Scientist: The target is a bacterial Cupin 2 conserved barrel domain-containing protein: MPKKSYKENLVDKPAYEVGSQQVIKGRQNPTMTFMSNDLVPGSNAYIEIGWIYEMPSPNPHIGIHTHDYPEIVLHIGTDPKNPEYLGGKIEFTVGDEKLVIEKTSALFIPKGVKHGPLTWKSVVKPHIQMVVMPGAGTIKESNPAGYLPSAKNKRKTKRSS

The starting binder is a nanobody, numbered sequentially along its chain: QVQLQESGGGLVQAGGSLRLSCAASGRTFGIPAIGWFRQAPGKEREFVATIIEYRDRTYYTDSVKGRFTISRDNAKNTVYLQMNSLKPDDTAVYYCAAKVRTRGSSRDENNYAYWGQGTQVTVSS

Folding the sequences together gives this model.
């Protein structure tokens, strides 16, 4: 029996979108994609990472939207001696509730729950935003609701809405 | 933006081979996926094959595995679909398409923003 190799499961170069229409000042452009079923079959998650260097512009650049996949949004501070320190303040509406993010954190958004806007109130230190969408790479992801919103297209997740 | 032009379609006897080409122009480097889809008369368009920019990873629908091979020639900005052991059921208009976003499956036509005009493949018995 051939021995399974895990070399191809290591994604050591991010994927980048081509033809991105909106540049968001103060943020890495484009963001880095490190995981998807396209990159690694069977991974069953979409993972995107981007640096926040300073106050983004536009801010917010993500409005109210919903999608058919859950989402985990992490904001990660970059001070290794103070790992819980974010270096920023963010307001993020999930459902009808405005949440305030001031620390290294992870936020789970169930599928179908409206969320946004996401607004930076301060950026004192660079930090990392990481987005994980579990299940956004299965065979069922090919259904019409499989599109994920960009800053330009954040009203609905359906293709023909 | 990206413009795509298919070629290489035609009439072929069952068991024969054809090679389709998808020539890309415009902003072509780094496109996350280029794929082939087909639509037979009276049927919905279906996924055939895709090639991912990262490591030229390829995916195929089950009915074409082992018979079709997708490949890329970066010097010519062209993606090929080599179709061997053709069957009458392979008769369709074949489209190439470009996926410029990194989100969403490369097997889902809804994730492809740019489309060619199609080339007819007819497999006679």
């Amino acid at each position: 029996m051939p021995k399974k190799s895990y070399k191809e499961n290591l994604v050591d170069k991010p994927a980048y979108e081509v033809g991105s229409q909106q540049v968001i000042k103060g943020r890495q452009n484009p963001t880095m994609t490190f995981m998807s079923n396209d990159l690694v079959p069977g991974s069953n998650a979409y993972i995107e990472i981007g640096w926040i260097y300073e106050m983004p512009s536009p801010n917010p650049h993500i409005g109210i939207h919903t999608h058919d996949y859950p989402e985990i949004v992490l904001h990660i501070g970059t001070d290794p001696k103070n790992p819980e320190y974010l270096g920023g303040k963010i307001e993020f509406t999930v459902g009808d509730e405005k949440l305030v993010i001031e620390k290294t954190s992870a936020l789970f958004i169930p599928k179908g729950v409206k969320h946004g806007p996401l607004t930076w109130k301060s950026v004192v230190k660079p930090h990392i935003q990481m987005v994980v969408m579990p299940g956004a790479g299965t065979i069922k992801e090919s259904n019409p609701a499989g599109y994920l919103p960009s800053a330009k297209n954040k009203r609905k997740t359906k293709r023909s809405s | 933006q990206v413009q795509l032009q298919e070629s290489g379609g035609g009439l072929v006897q069952a068991g024969g081979s054809l090679r389709l080409s998808c020539a890309a122009s415009g902003r072509t480097f780094g496109i996350p996926a280029i794929g082939w889809f087909r639509q037979a008369p009276g049927k919905e368009r279906e996924f055939v094959a895709t090639i991912i920019e990262y490591r030229d990873r390829t995916y195929y629908t089950d009915s074409v595995k082992g018979r079709f091979t997708i490949s890329r020639d970066n010097a010519k900005n062209t993606v090929y679909l080599q179709m061997n052991s053709l069957k009458p059921d392979d008769t369709a208009v074949y489209y190439c398409a470009a996926k410029v976003r990194t989100r969403g499956s490369s097997r889902d036509e809804n994730n492809y923003a740019y489309w060619g005009q199609g080339t007819q493949v007819t497999v006679s018995s």

Where does it sit?

Colleague: Mostly on loops. The binder's CDR2 meets target residues E8 to K13 and N37 to P41. Its CDR3 reaches the target's A15 to V18, D38, and strand residues T33 and Y46. All structures and outcomes here are model predictions, untested by experiment.

Scientist: Take V100->N, R101->Y and N110->D together in CDR3. The binder's V100 makes a backbone hydrogen bond with target V18, R101 rests against E17, and N110 grazes N143. Do these mutations loosen the hold?

Colleague: No, the predicted hold is about the same, so the starting design remains the incumbent, our best so far. Y101 lies against target S20, N100 skims G19 and S20, and D110 has no lasting contact. The binder's Y54–D12 hydrogen bond and K99–D38 salt bridge disappear, though these losses don't show in the outcome.

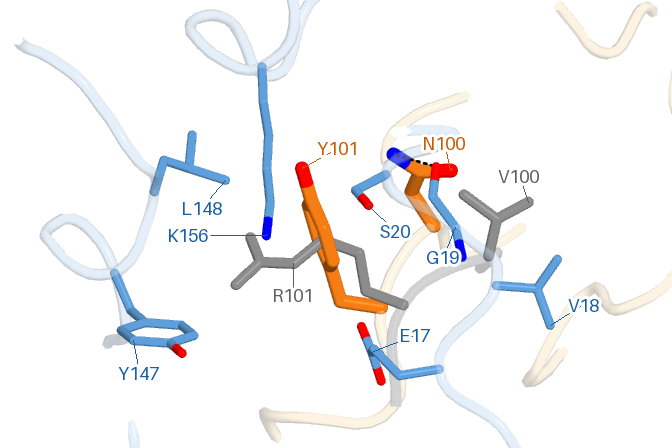
Binder R101->Y and V100->N near target E17 to S20, with old side chains gray, new ones orange and target residues blue. These views use one predicted model apiece and draw its polar contacts as dashes; the text counts only contacts that most of the models share.

Scientist: The binder's S106 hydrogen-bonds to target D38 through both backbone and side chain. What does S106->N do?

Colleague: Decline, and a large predicted one. The mutant has no reliable placement on the target. Serine's short hydroxyl probably fits against D38 in a way the longer amide cannot.

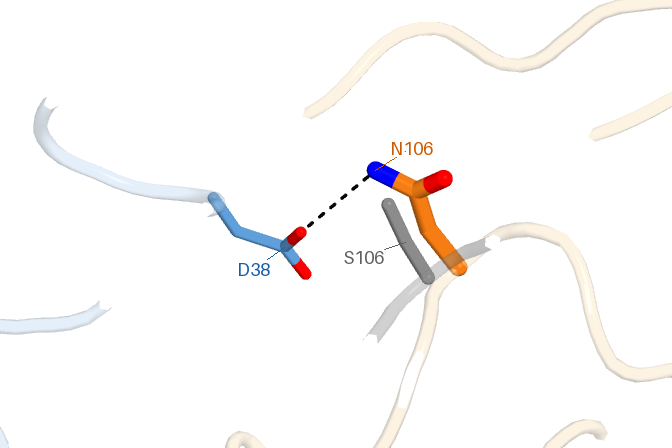
Binder S106->N beside target D38.

Scientist: The binder's N110 only brushes target N143. Is N110->S alone predicted to be the better binder?

Colleague: No, predicted comparable, and it isn't kept. S110 brushes target Y147 and L148, and binder V100 settles against G19. Exchanging one glancing polar contact for another seems to matter little.

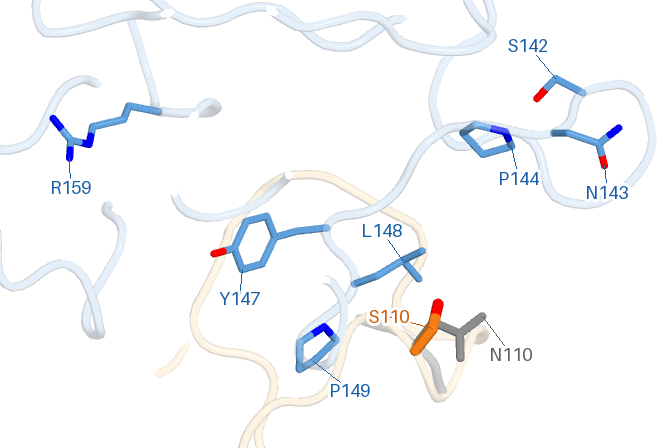
Binder N110->S near target N143, Y147 and L148.

Scientist: Y112, in the binder's CDR3, has no persistent target contact. Does Y112->F leave the target bound more firmly?

Colleague: No, about as firmly in the model, so the incumbent stays. F112 also stays clear of the target, and the binder's Y54 loses its hydrogen bond to D12. The hydroxyl at 112 looks dispensable.

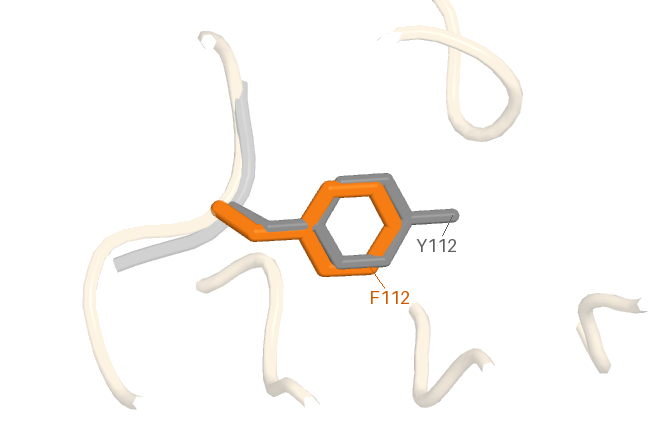
Binder Y112->F, with no target residue close enough to draw.

Scientist: In CDR2, the binder's R57 forms a salt bridge with target E8, bonds to its backbone and leans on P41. Does R57->E strengthen binding?

Colleague: No, predicted binding gets much weaker, with no dependable bound arrangement. The mutation puts a negative charge near the target's acidic E8 and D38, so repulsion is a likely cause.

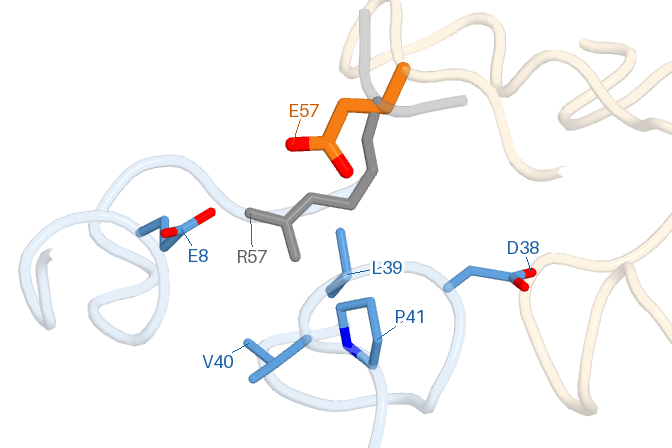
Binder R57->E near target E8, D38 and P41.

Scientist: Now I52->N, R101->W and S105->Y together. The binder's I52 sits against target D38, R101 against E17, and S105 just reaches D38. Is the hold reduced?

Colleague: Yes, the predicted hold is reduced, and the model can't place the mutant with confidence. Two bulky rings might crowd the interface while position 52 loses hydrophobic packing, but no single mutation can be blamed.

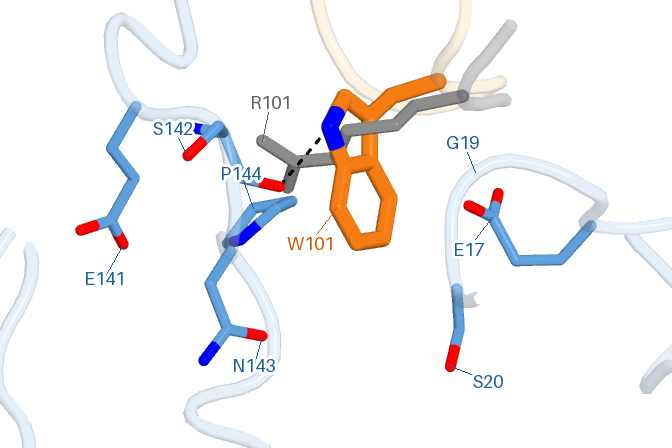
Binder R101->W near target E17, S20 and E141 to P144.

Scientist: Back to the binder's Y112, which stands off the target. How would you sum up Y112->D?

Colleague: A steep predicted decline, with no trustworthy pose. Target contacts don't explain it. Since phenylalanine is tolerated, the aromatic ring may support the shape of CDR3, which a small charged residue would fail to do.

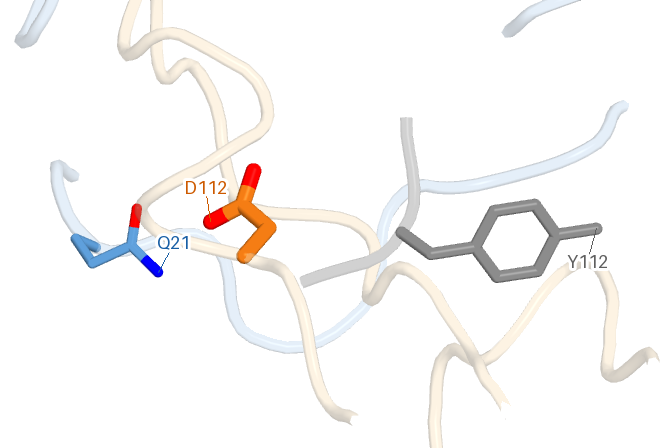
Binder Y112->D near target Q21, with the mutant laid onto the incumbent's pose.

Scientist: Its neighbor N111 also has no regular contact with the target. Is N111->M predicted to bind better?

Colleague: Yes, predicted better, and it becomes the incumbent. M111 packs against target E141 and P144. The binder's D108 now rests on K140, and both D108 and N110 hydrogen-bond to the E141 backbone. The flexible, nonpolar methionine probably anchors this part of CDR3 and brings its neighbors into reach.

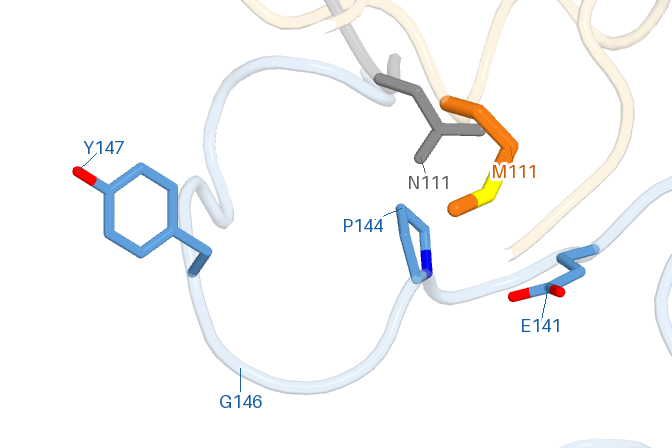
Binder N111->M beside target E141, P144 and Y147.

Scientist: In this incumbent, the binder's R57 pairs with target E8 and bonds to the backbones of E8 and L39. Does R57->N leave the target held more firmly?

Colleague: Yes, more firmly by prediction, so N57 joins M111 in the incumbent. It hydrogen-bonds to the backbones of target D38 and L39. The binder's R55 picks up the E8 and L10 backbones, although T102 loses its packing on Y16. The salt bridge is apparently expendable: a neutral amide can satisfy the backbone without the repulsion glutamate would bring.

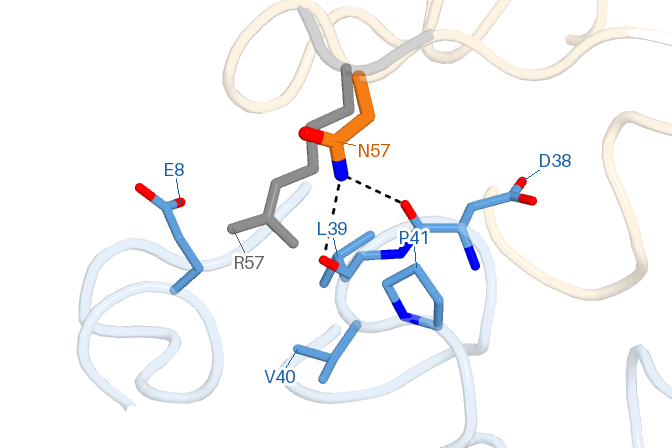
Binder R57->N near target E8, D38 and L39.

Scientist: The binder's S105 now lies against target G137. Does S105->L strengthen binding?

Colleague: No, computed binding is much weaker. L105 touches both N37 and G137, but two binder hydrogen bonds to the target backbone vanish, R55 to E8 and N57 to L39. The extra bulk may nudge CDR2 out of position.

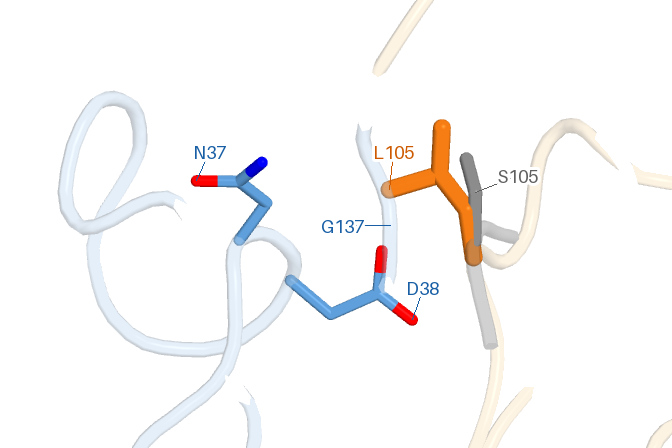
Binder S105->L near target N37, D38 and G137.

Scientist: And S105->K, replacing that same serine against G137? Does it loosen the hold?

Colleague: Yes, the predicted hold is reduced, though less severely. K105 reaches target G137 and I139, and binder Y54 gains a bond to the L10 backbone. However, the binder's S106 loses its backbone bond to D38, and N110 its bond to E141. Both larger residues cost hydrogen bonds elsewhere, suggesting that room is tight.

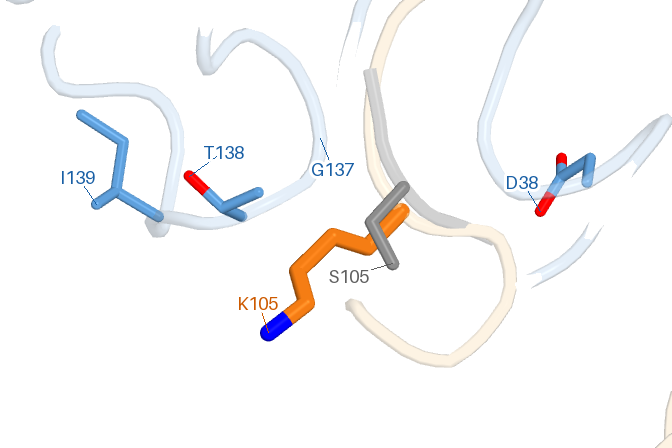
Binder S105->K near target D38, G137 and I139.

Scientist: The binder's Y54 packs against target V11 and L39. What's the consequence of Y54->N?

Colleague: Decline, as predicted. N54 still touches L39 and bonds to the K13 backbone, and binder T102 regains Y16, but the V11 contact is gone. A small amide presumably covers this hydrophobic pair less well than a ring.

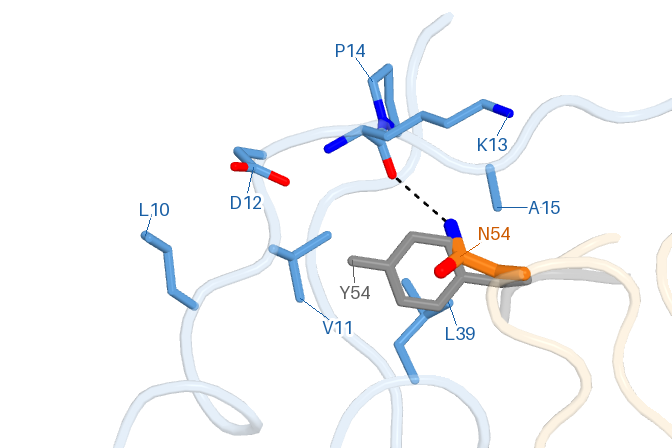
Binder Y54->N near target V11, K13 and L39.

Scientist: Consider Y54->E, D108->E and Y112->Q together. The binder's Y54 covers V11 and L39, D108 touches K140 and bonds to the E141 backbone, and Y112 has no steady partner. Is this mutant predicted to be better?

Colleague: No, predicted far worse, with no convincing pose. It removes two rings whose replacement by polar residues is already unfavorable singly, though the share of each mutation here is unknown.

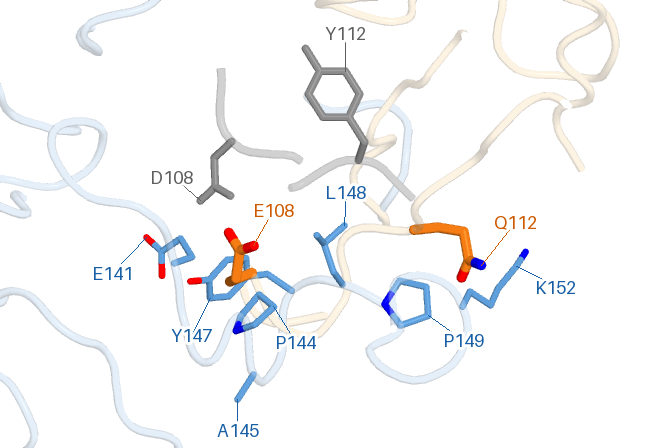
Binder D108->E and Y112->Q near target E141, P144 and Y147, with the mutant laid onto the incumbent's pose.

Scientist: What about G30->S and P32->H in CDR1, with E53->K in CDR2? The binder's G30 skims target Y16 and V18, P32 rests on V18, and E53 has no stable contact. Is the target bound more firmly?

Colleague: Yes, more firmly in the model, and all three enter the incumbent. H32 hydrogen-bonds to target D38, S30 grazes V18 and G19, and K53 just reaches V18. Another partner for D38 could help, as could swapping a negative charge for a positive one near an acidic surface, but their effects can't be separated.

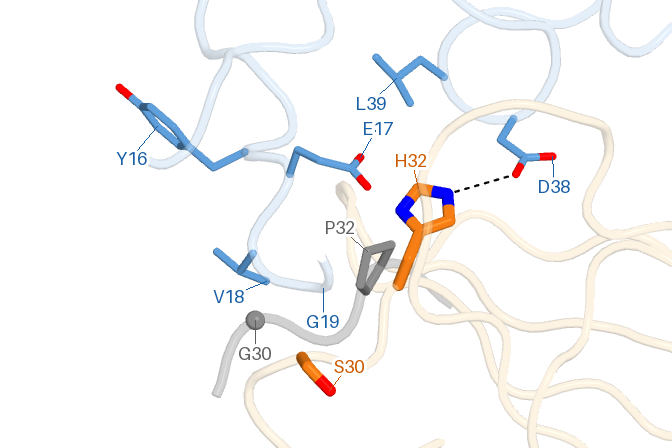
Binder P32->H and G30->S near target V18, G19 and D38.

Scientist: Take Y54->F, S105->R and D108->L. The binder's Y54 sits on target V11 and L39, S105 on G137, and D108 on K140 while bonding to the E141 backbone. Do they strengthen binding?

Colleague: No, predicted binding is far weaker, and the pose is uncertain. Arginine adds bulk at 105, and leucine removes the polar side chain at 108, either of which could hurt. This says little about Y54->F alone.

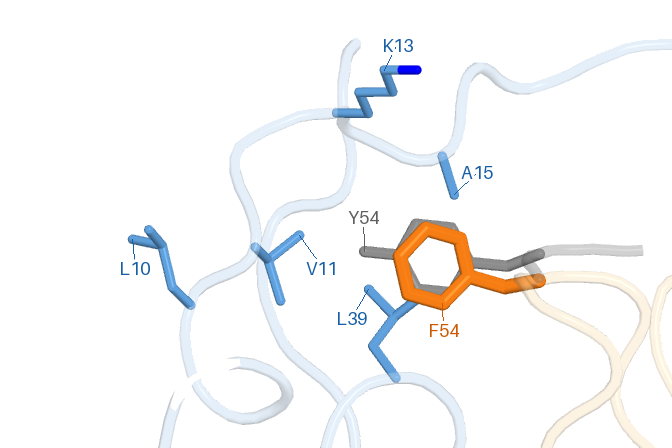
Binder Y54->F near target V11, K13 and L39.

Scientist: Which design comes out best overall?

Colleague: The one carrying G30->S, P32->H, E53->K, R57->N and N111->M. It is predicted to bind far better than the start, with a confidently modelled interface. Its sequence is: QVQLQESGGGLVQAGGSLRLSCAASGRTFSIHAIGWFRQAPGKEREFVATIIKYRDNTYYTDSVKGRFTISRDNAKNTVYLQMNSLKPDDTAVYYCAAKVRTRGSSRDENMYAYWGQGTQVTVSS

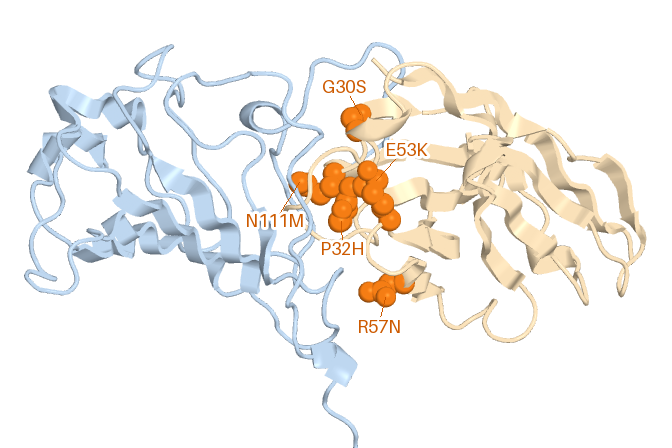
The final complex, with the target pale blue, the binder pale orange and side chains that differ from the start as orange spheres.

Scientist: So what does this target want from a binder?

Colleague: The predictions favor surrounding the target's D38 with polar partners: binder H32, K99 and S106 at its side chain, and N57 and Y59 at its backbone. They favor a ring at binder position 54 over V11 and L39, with R55 bonding to the nearby backbone. In CDR3, T102 bonds to target E17, T33 and Y46, while R101 and R103 pack around Y147, though none of these three is varied alone. Methionine at 111 adds packing on target E141 and Y147, with binder D108 to N110 engaging K140 and E141.

They also favor small serines at 105 and 106 and an aromatic residue at 112, even without a target contact. What they disfavor is a negative charge at 57, extra bulk at 105 or 106, and polar replacements for the rings at 54 and 112.